# Reading an antibody interface with ribosomal protein uS11m

The target is small ribosomal subunit protein uS11m from Marchantia polymorpha.

Target sequence: MQKKHGITNMQKKHCITYIQSTFGNTIITLTDYNGNTKTWSSSGSVGFKGSRRSTNYAAQATAENAARVAIQLGFKFVEVRIKGLGYGKESSLRGLKLGGLIITKIRDVTPTPHNGCRPPKKRRV

Starting antibody Fv, numbered sequentially along each chain: VH: QVQLVQSGAEVKKPGSSVKVSCKASGYTFTSYSISWVRQAPGQGLEYLGYIVPKYDLTNYNDKFKGRVTITADKSTSTAYMELSSLRSEDTAVYYCARSPLEYIFSAMDVWGQGTMVTVSS VL: DVVMTQSPLSLPVTLGQPASISCRSSQSLLDSDGNTYLYWFQQRPGQSPRRLIYKASNRSSGVPDRFSGSGSGTDFTLKISRVEAEDVGVYYCMQGLYAPATFGQGTKLEIK

Structure prediction before any mutation:
């Protein structure tokens, strides 16, 4: 029997958070189960300026802000996908917990760099 | 070879606390989580919580919230579970189990040998 | 919490015969990544649990091929094609998608 389109009550409590860490900034994007963006936050958007945007404290505050919004939207569980080579990844995870989300998975989704002298290797399935 | 070796059996009085250790070897300790699971005599398995040592990140089953504390020492590759305000129904074998970070509390691919905790007057 | 329900709870089997254990979850265990977060564990008498099956159908390293897992969504089955004496023990299903992880009641497999 095929389920009706839509998401279950439990799936509605599940979000995915992308932590994009650059050396100058931390950007937190939060999506629902289906990948639809619900909110985002950056170290700049929570009031940090200049070099302070790259601090571990700024990363934690950014993540905490995103998580508190997520709680207000009814989310409970978060899968974390970490992108980039910047600082603040660990502090961002702590911020998500402080904001009230239960972390269920941690994945590094940093893309493999393209080699400009060679085409990308063919992926195997 | 990958191992989780737990501390020995304990006998405790009601109202006291117990701290069980879980020493990891044969793998990179910070690449995995440690979960704690218990089994009362003749009963099934019950999840207590996890720690991700890399990030000092914990989560506890609400059933045990306020009584369970899970910690880790990265320098000794050892996780600890402390259960406070012990009751007779806390008599159980306590297990640690590891999971890759992609599956923080679910893979449980390697288990410790178990630690019997007996709570009696 | 997600409720996991096993049947049967007691399973006497003749050596060499097949065995089948059912597990039902109160929620779908299919995640957005396409994986199904259902696990099977074996606990032999006096031993700690050992993982047999991960993500519904994948055998763990060192698990004999007479063990197989199947199912999707909420209904899952562990099959042993030919029961051997060393298969005696208690079998647990577990869901690992929603915190806290939750286990079925266990199925005690015994030789008749």
């Amino acid at each position: 029997m095929q389920k009706k389109h839509g998401i279950t009550n439990m799936q509605k409590k599940h979000c995915i958070t992308y932590i994009q860490s650059t050396f100058g900034n931390t950007i937190i994007t939060l999506t629902d189960y289906n990948g639809n963006t619900k909110t985002w936050s950056s170290s700049g958007s929570v009031g940090f300026k200049g070099s302070r945007r790259s601090t571990n404290y700024a990363a934690q505050a950014t993540a905490e802000n995103a998580a508190r919004v997520a709680i207000q939207l009814g989310f409970k569980f978060v899968e974390v996908r970490i992108k980039g080579l910047g600082y603040g990844k660990e502090s961002s995870l702590r911020g998500l917990k402080l904001g009230g989300l239960i972390i269920t998975k941690i994945r590094d989704v940093t893309p493999t760099p393209h080699n400009g002298c060679r085409p990308p290797k063919k992926r195997r399935v | 070879q990958v191992q989780l070796v737990q501390s020995g059996a304990e006998v405790k009085k009601p109202g006291s606390s117990v701290k069980v250790s879980c020493k990891a070897s044969g793998y990179t300790f910070t690449s995995y989580s440690i979960s704690w699971v218990r089994q009362a005599p003749g009963q099934g398995l019950e999840y207590l919580g996890y720690i991700v040592p890399k990030y000092d990140l914990t989560n506890y089953n609400d059933k045990f919230k306020g009584r369970v504390t899970i910690t880790a020492d990265k320098s000794t590759s050892t996780a600890y579970m402390e259960l406070s305000s012990l009751r007779s129904e806390d008599t159980a074998v306590y297990y640690c189990a590891r999971s890759p970070l992609e599956y923080i509390f679910s893979a449980m691919d390697v288990w410790g040998q178990g630690t019997m905790v007996t709570v009696s007057s | 919490d997600v409720v996991m329900t096993q049947s049967p709870l007691s399973l006497p089997v003749t050596l060499g015969q097949p065995a089948s254990i059912s597990c039902r979850s109160s929620q779908s265990l299919l995640d957005s990544d396409g994986n199904t977060y259902l696990y099977w564990f074996q606990q032999r008498p006096g031993q700690s649990p050992r993982r047999l099956i991960y993500k519904a159908s994948n055998r763990s390293s060192g698990v004999p091929d007479r063990f197989s897992g199947s199912g999707s969504g909420t209904d899952f089955t562990l099959k042993i094609s030919r029961v051997e004496a060393e298969d005696v023990g208690v079998y647990y299903c577990m869901q690992g998608l929603y915190a806290p992880a939750t286990f079925g009641q266990g199925t005690k497999l015994e030789i008749k």

All structures and binding outcomes here are predictions, with no measurements behind them.

## The third loops and light CDR1

The first variant swaps light Ala101→Pro and scores level with the starting design. Neither residue keeps a steady contact with the target, so CDR3 appears to accept proline's rigid ring without gaining from it. The starting design remains the running best.

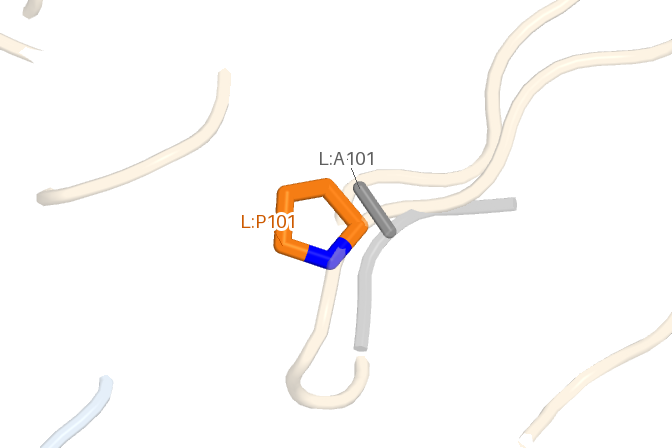
Light Ala101→Pro, with the old side chain gray and the new one orange; target residues, blue in the close-ups, are too distant to appear here. Here and below, any dashes link polar atoms that lie close in one sampled model; a bond that most other predictions lack is treated as absent in the text.

Heavy Ile104→Met together with light Ser32→Leu scores far below the running best. Heavy Ile104, in CDR3, lies against the target stretch from Ile103 to Ile106, while light Ser32, in CDR1, touches target Tyr33 and hydrogen-bonds to it through its backbone. The variant has no reliably modelled placement. Flexible methionine may fit less snugly than branched isoleucine, but either swap could be responsible, and both are dropped.

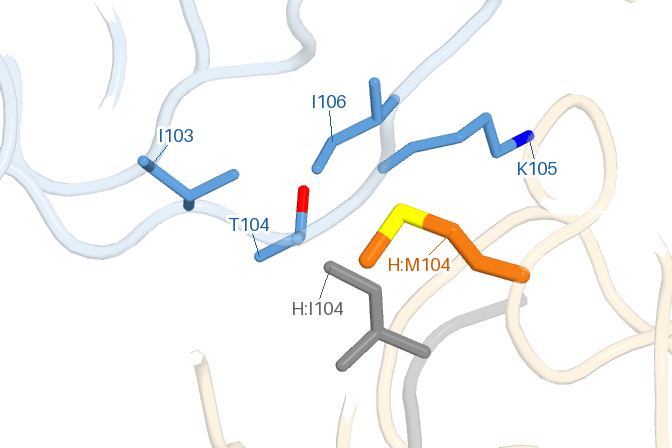
Heavy Ile104→Met beside target Ile103, Thr104, Lys105 and Ile106.

With heavy Ala107→Ser, the predicted effect is neutral. This CDR3 position has no lasting contact with the target either way, so the added hydroxyl finds no partner there. The running best is unchanged.

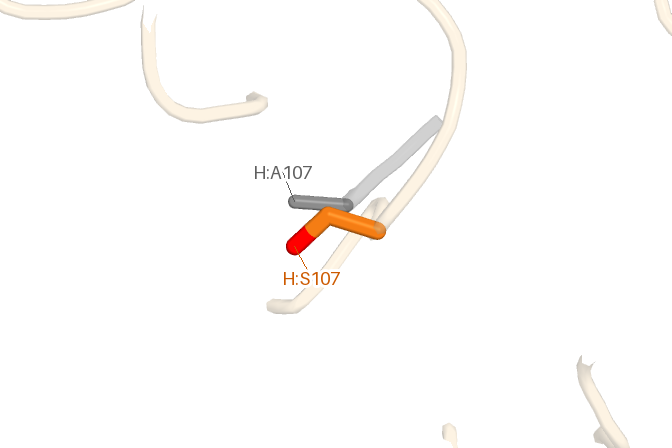
Heavy Ala107→Ser, with no target residue near enough to draw.

## Heavy CDR2 and the target helix

Heavy Tyr55→Arg is expected to hurt badly. The tyrosine rests against target Glu90 and Leu93 on a helix and target Ile106 on a strand. Arginine might seem a natural partner for the glutamate, yet the variant cannot be placed with confidence. The likely lesson is that the nonpolar neighbors favor a broad ring over a charge. Tyrosine stays.

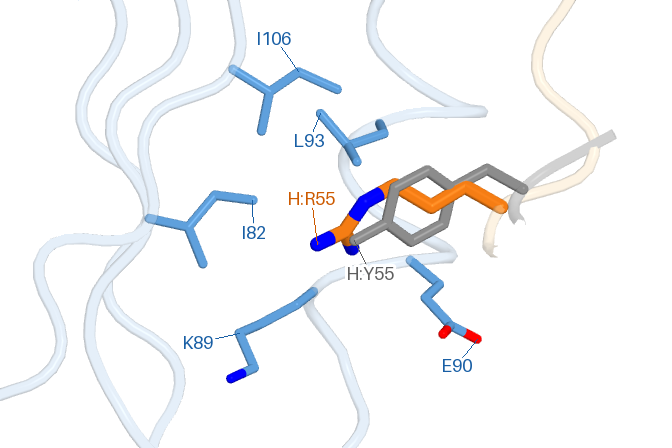
Heavy Tyr55→Arg among target Ile82, Lys89, Glu90, Leu93 and Ile106.

When heavy Tyr55→Leu is paired with heavy Leu57→Phe, the modelled interaction gets much weaker. Heavy Leu57 normally sits against target Lys97 and Ile103, and the variant yields no dependable geometry. Both new side chains are hydrophobic, which suggests that shape matters too: leucine may underfill one site, or phenylalanine may crowd the other. Neither is kept.

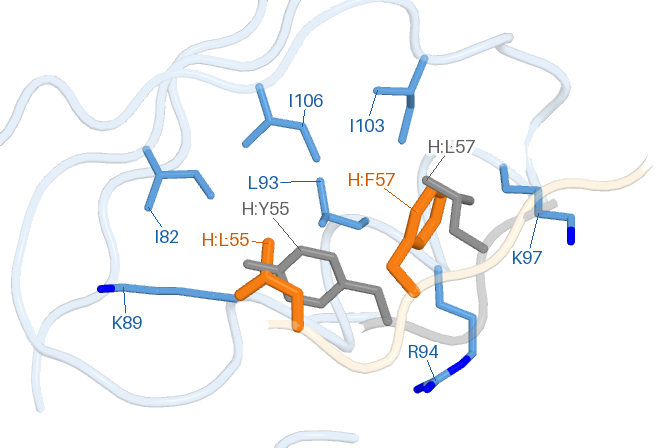
Heavy Tyr55→Leu and Leu57→Phe near target Leu93, Lys97, Ile103 and Ile106.

## Heavy CDR3 along the target strand

The variant with heavy Tyr103→Asn and heavy Ala107→Ser scores above the running best. Heavy Tyr103 only grazes target Thr104 and Arg107, and asparagine just brushes the threonine. Heavy Ser107 makes no steady contact, while elsewhere light Asp31 gains a hydrogen bond to target Tyr33. Since the serine swap is neutral alone, asparagine probably drives the gain, though its own contacts do not show how. Both swaps are carried forward.

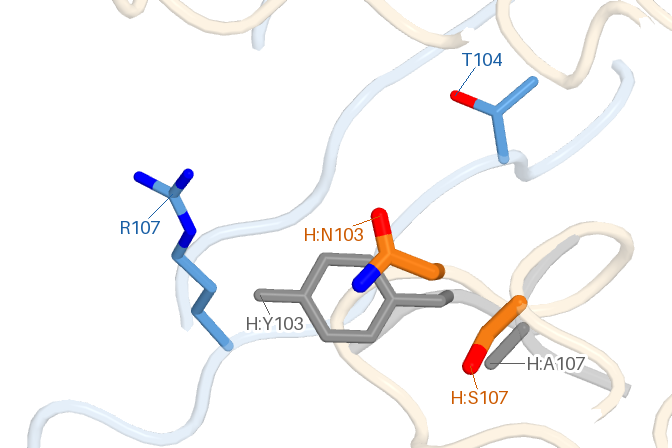
Heavy Tyr103→Asn and Ala107→Ser with target Thr104 and Arg107.

For heavy Ile104→Asp plus heavy Phe105→Tyr, the predicted effect is strongly negative. In the running best, heavy Ile104 makes a backbone-to-backbone hydrogen bond with target Thr104 and covers target Thr104 to Ile106; heavy Phe105 leans on the same threonine. No trustworthy placement survives the swaps. Burying a carboxylate where isoleucine sat is a plausible cost, though the tyrosine may contribute. Both are discarded.

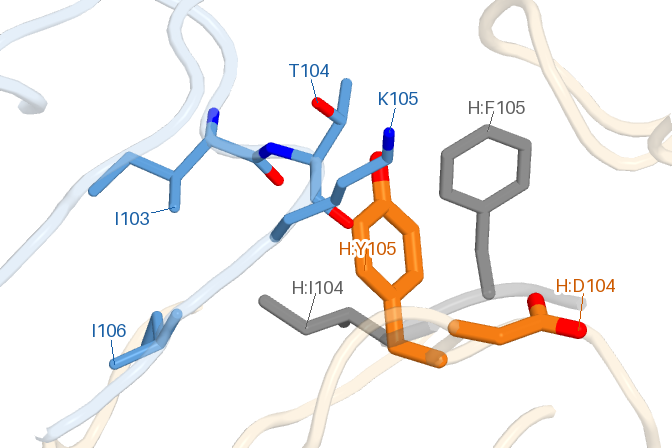
Heavy Ile104→Asp and Phe105→Tyr, laid onto the earlier design's pose, beside target Ile103 through Ile106.

## Heavy CDR2 and the light-chain loops

A variant combining heavy Tyr55→Ser with light Tyr98→Trp is expected to be a much weaker binder. Serine still touches target Glu90 but no longer reaches target Leu93 or Ile106. In light CDR3, tryptophan keeps the contacts with target Met10 and His14 and adds target Gln11. The lost hydrophobic packing therefore looks the likelier cause, although the swaps are not tested separately. Neither goes forward.

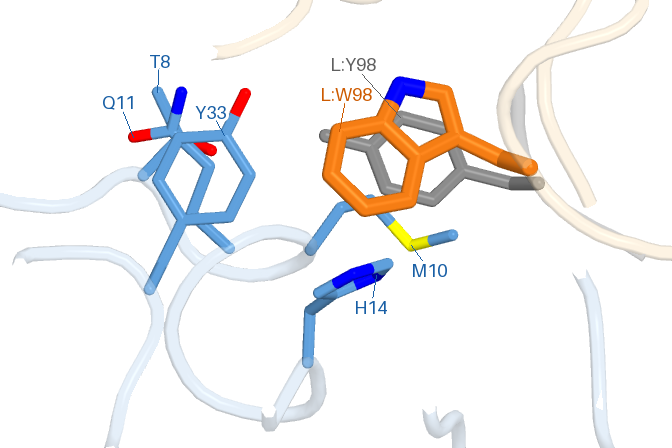
Light Tyr98→Trp near target Thr8, Met10, Gln11, His14 and Tyr33.

Heavy Tyr55→Glu with light Ser32→Leu scores far below the running best. Glutamate still meets target Glu90 and Leu93, but it loses target Ile106 and sets one acid against another. Light Leu32 touches target Tyr33, as the serine does. A new salt bridge between heavy Asp62 and target Lys76 evidently cannot compensate, and the pair is dropped. Losing the ring is again a reasonable explanation.

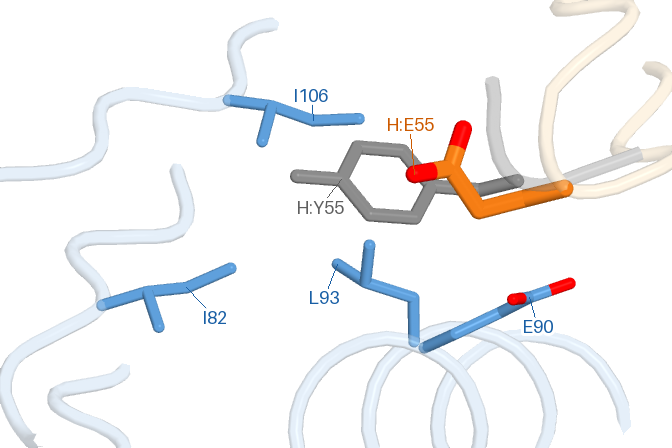
Heavy Tyr55→Glu with target Ile82, Glu90, Leu93 and Ile106.

Swapping heavy Tyr50→Ala and light Tyr98→His makes the modelled interaction much weaker. Heavy Tyr50 hydrogen-bonds to the backbone of target Ile103, which an alanine side chain cannot do. Histidine offers a smaller, more polar ring where light Tyr98 meets target Met10 and His14. The variant's placement is uncertain and the blame cannot be divided, so all that follows is that this pair is unfavorable. Both tyrosines stay.

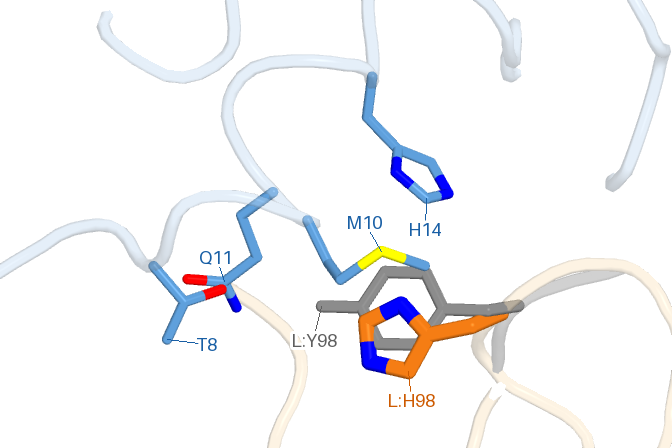
Light Tyr98→His, laid onto the earlier design's pose, near target Thr8, Met10, Gln11 and His14.

## Heavy CDR3 beside target Thr104

Heavy Phe105→Leu leaves the modelled interaction about as strong as before. Leucine rests on target Thr104 just as phenylalanine does, suggesting that this contact does not need an aromatic ring. The running best keeps phenylalanine.

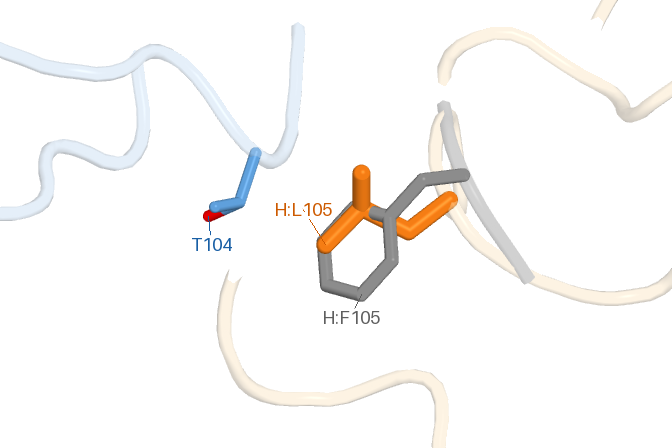
Heavy Phe105→Leu beside target Thr104.

Heavy Phe105→Ile combined with heavy Met108→Phe is expected to help. Isoleucine preserves the contact with target Thr104, and heavy position 108 has no steady target contact before or after. The contacts thus leave the gain unexplained. Better support of the loop from within the antibody is one possibility, but neither swap can claim the credit alone. Both join the running best.

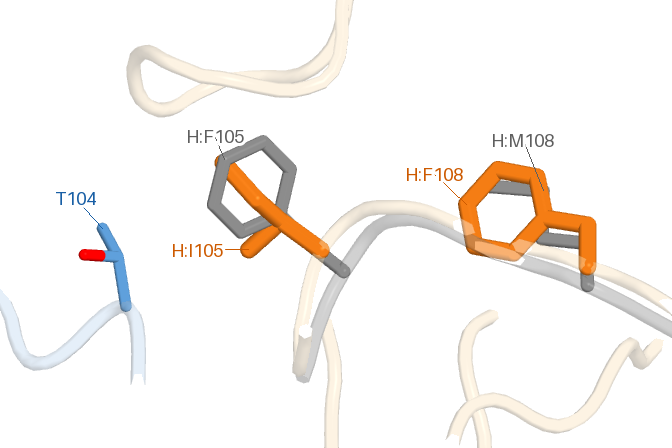
Heavy Phe105→Ile and Met108→Phe with target Thr104.

## Light CDR1 and the heavy-chain loops

With light Asp31→His, the modelled interaction gets stronger. Aspartate touches target Tyr33 and forms a salt bridge with target Lys105, but it also sits near the like charge of target Glu79. Histidine lies against target Met10 and Tyr33, and being mostly neutral, it probably relieves that repulsion.

The neighbors adjust too. Target Lys105 loses its salt bridges to light Asp31 and Asp33, and gains hydrogen bonds with heavy Asn103 and the backbone of heavy Glu102. Light Gln27 leaves target Met10 and hydrogen-bonds to target Asn9. A salt bridge, it seems, must be judged together with its surroundings. Histidine is carried forward.

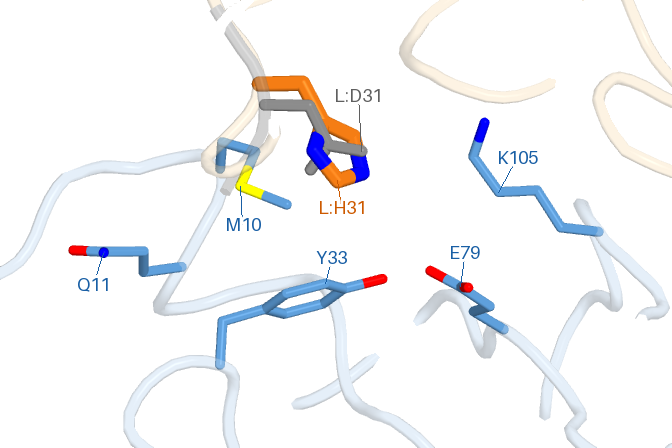
Light Asp31→His among target Met10, Gln11, Tyr33, Glu79 and Lys105.

Pairing heavy Thr58→Pro with light His31→Asp has a strongly negative predicted effect. Heavy Thr58, in CDR2, hydrogen-bonds to target Lys97 through both backbone and side chain, whereas proline merely touches it. The antibody shifts on the target. Light Asp31 hydrogen-bonds to target Tyr33 and the salt bridges to target Lys105 return, but so does the closeness to target Glu79, and the hydrogen bonds that came with histidine vanish. Both swaps may cost something, and neither is kept.

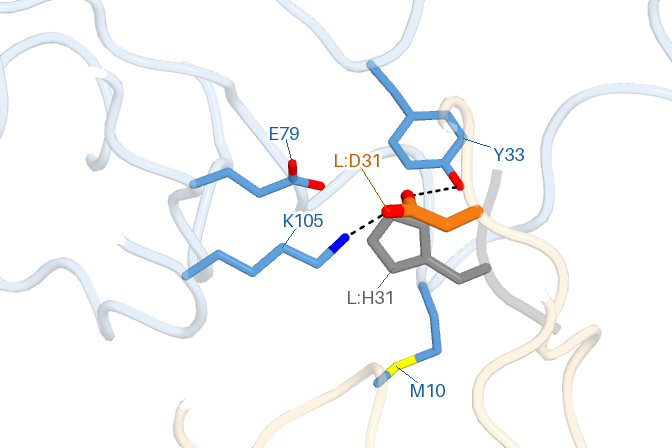
Light His31→Asp with target Met10, Tyr33, Glu79 and Lys105.

Heavy Asn103→Asp with light His31→Asp scores below the running best. Although an acid could attract target Lys105, heavy Asp103 only skims it and target Thr104, losing asparagine's hydrogen bond. Light Asp31 again bridges to that lysine while sitting near target Glu79.

Elsewhere, light Asp33 gains a salt bridge with target Arg107, the backbone of light Leu30 bonds to target Tyr33, and heavy Asp56 is no longer close to target Glu90. These changes apparently fail to offset the losses, which include the hydrogen bonds of heavy Glu102 and light Gln27. The running best stands.

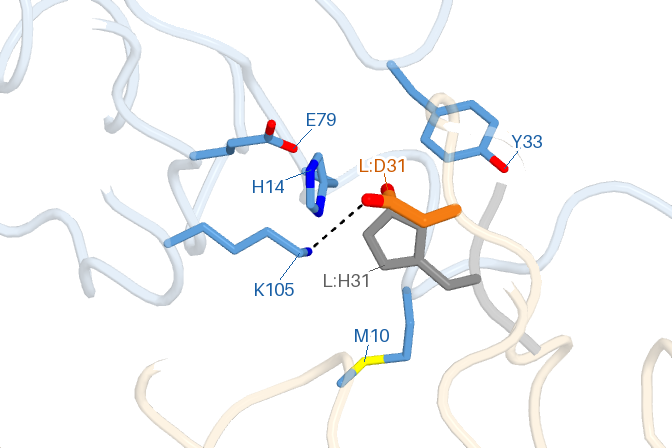
Light His31→Asp near target Met10, His14, Tyr33, Glu79 and Lys105.

The variant carrying heavy Ile104→Met and light Leu30→Val is expected to be a far weaker binder. Methionine spreads over target Ile103 to Ile106, but the backbone hydrogen bond to target Thr104 is gone. Light position 30 trades a faint touch on target Met10 for one on target Gln11. Light His31 and Ser32 also lose target Met10, and light Gln27 loses its bond to target Asn9. Either loop could account for the drop, and both swaps are rejected.

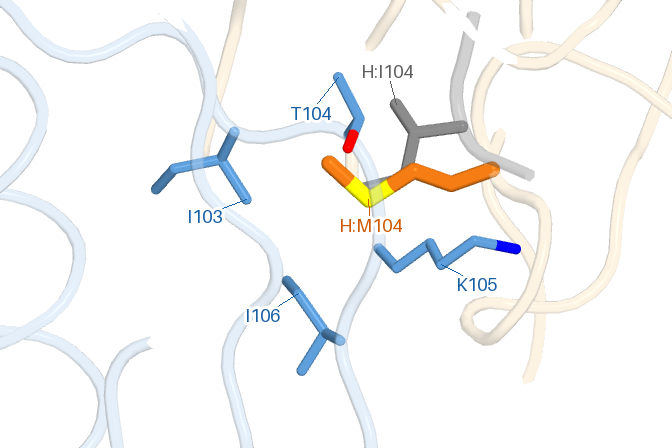
Heavy Ile104→Met against target Ile103, Thr104, Lys105 and Ile106.

## The whole interface

The overall best design carries heavy Tyr103→Asn, Phe105→Ile, Ala107→Ser and Met108→Phe, plus light Asp31→His. It is expected to be a much stronger binder than the start, and its interface is modelled with confidence.

Final sequence: VH: QVQLVQSGAEVKKPGSSVKVSCKASGYTFTSYSISWVRQAPGQGLEYLGYIVPKYDLTNYNDKFKGRVTITADKSTSTAYMELSSLRSEDTAVYYCARSPLENIISSFDVWGQGTMVTVSS VL: DVVMTQSPLSLPVTLGQPASISCRSSQSLLHSDGNTYLYWFQQRPGQSPRRLIYKASNRSSGVPDRFSGSGSGTDFTLKISRVEAEDVGVYYCMQGLYAPATFGQGTKLEIK

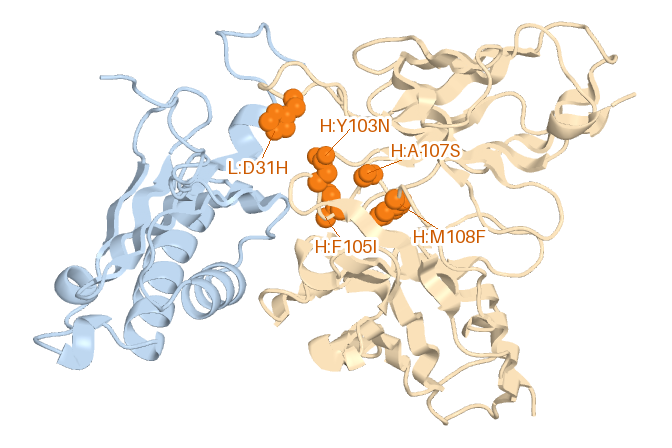
The final complex, with the target pale blue, the binder pale orange and the side chains that differ from the start as orange spheres.

The predictions favor a binder that grips target Ile103 to Ile106 with backbone hydrogen bonds and close packing. Heavy Tyr50, Leu101 and Ile104 supply those bonds. Beside them, the favored choices are a small neutral polar residue at heavy 103 and a nonpolar one, not necessarily aromatic, at heavy 105.

Against the target helix, they favor tyrosine's ring at heavy 55, leucine at heavy 57 and a hydrogen-bonding threonine at heavy 58. Around target Met10, they favor histidine at light 31 and tyrosine at light 98. Single swaps directly support heavy Tyr55 and light His31; most other preferences rest on paired swaps or modelled contacts.

They disfavor an acid at light 31 near target Glu79, even one that makes a salt bridge. Replacing heavy Tyr55 or Ile104 also looks best avoided, since every variant that does so is predicted to bind much more weakly.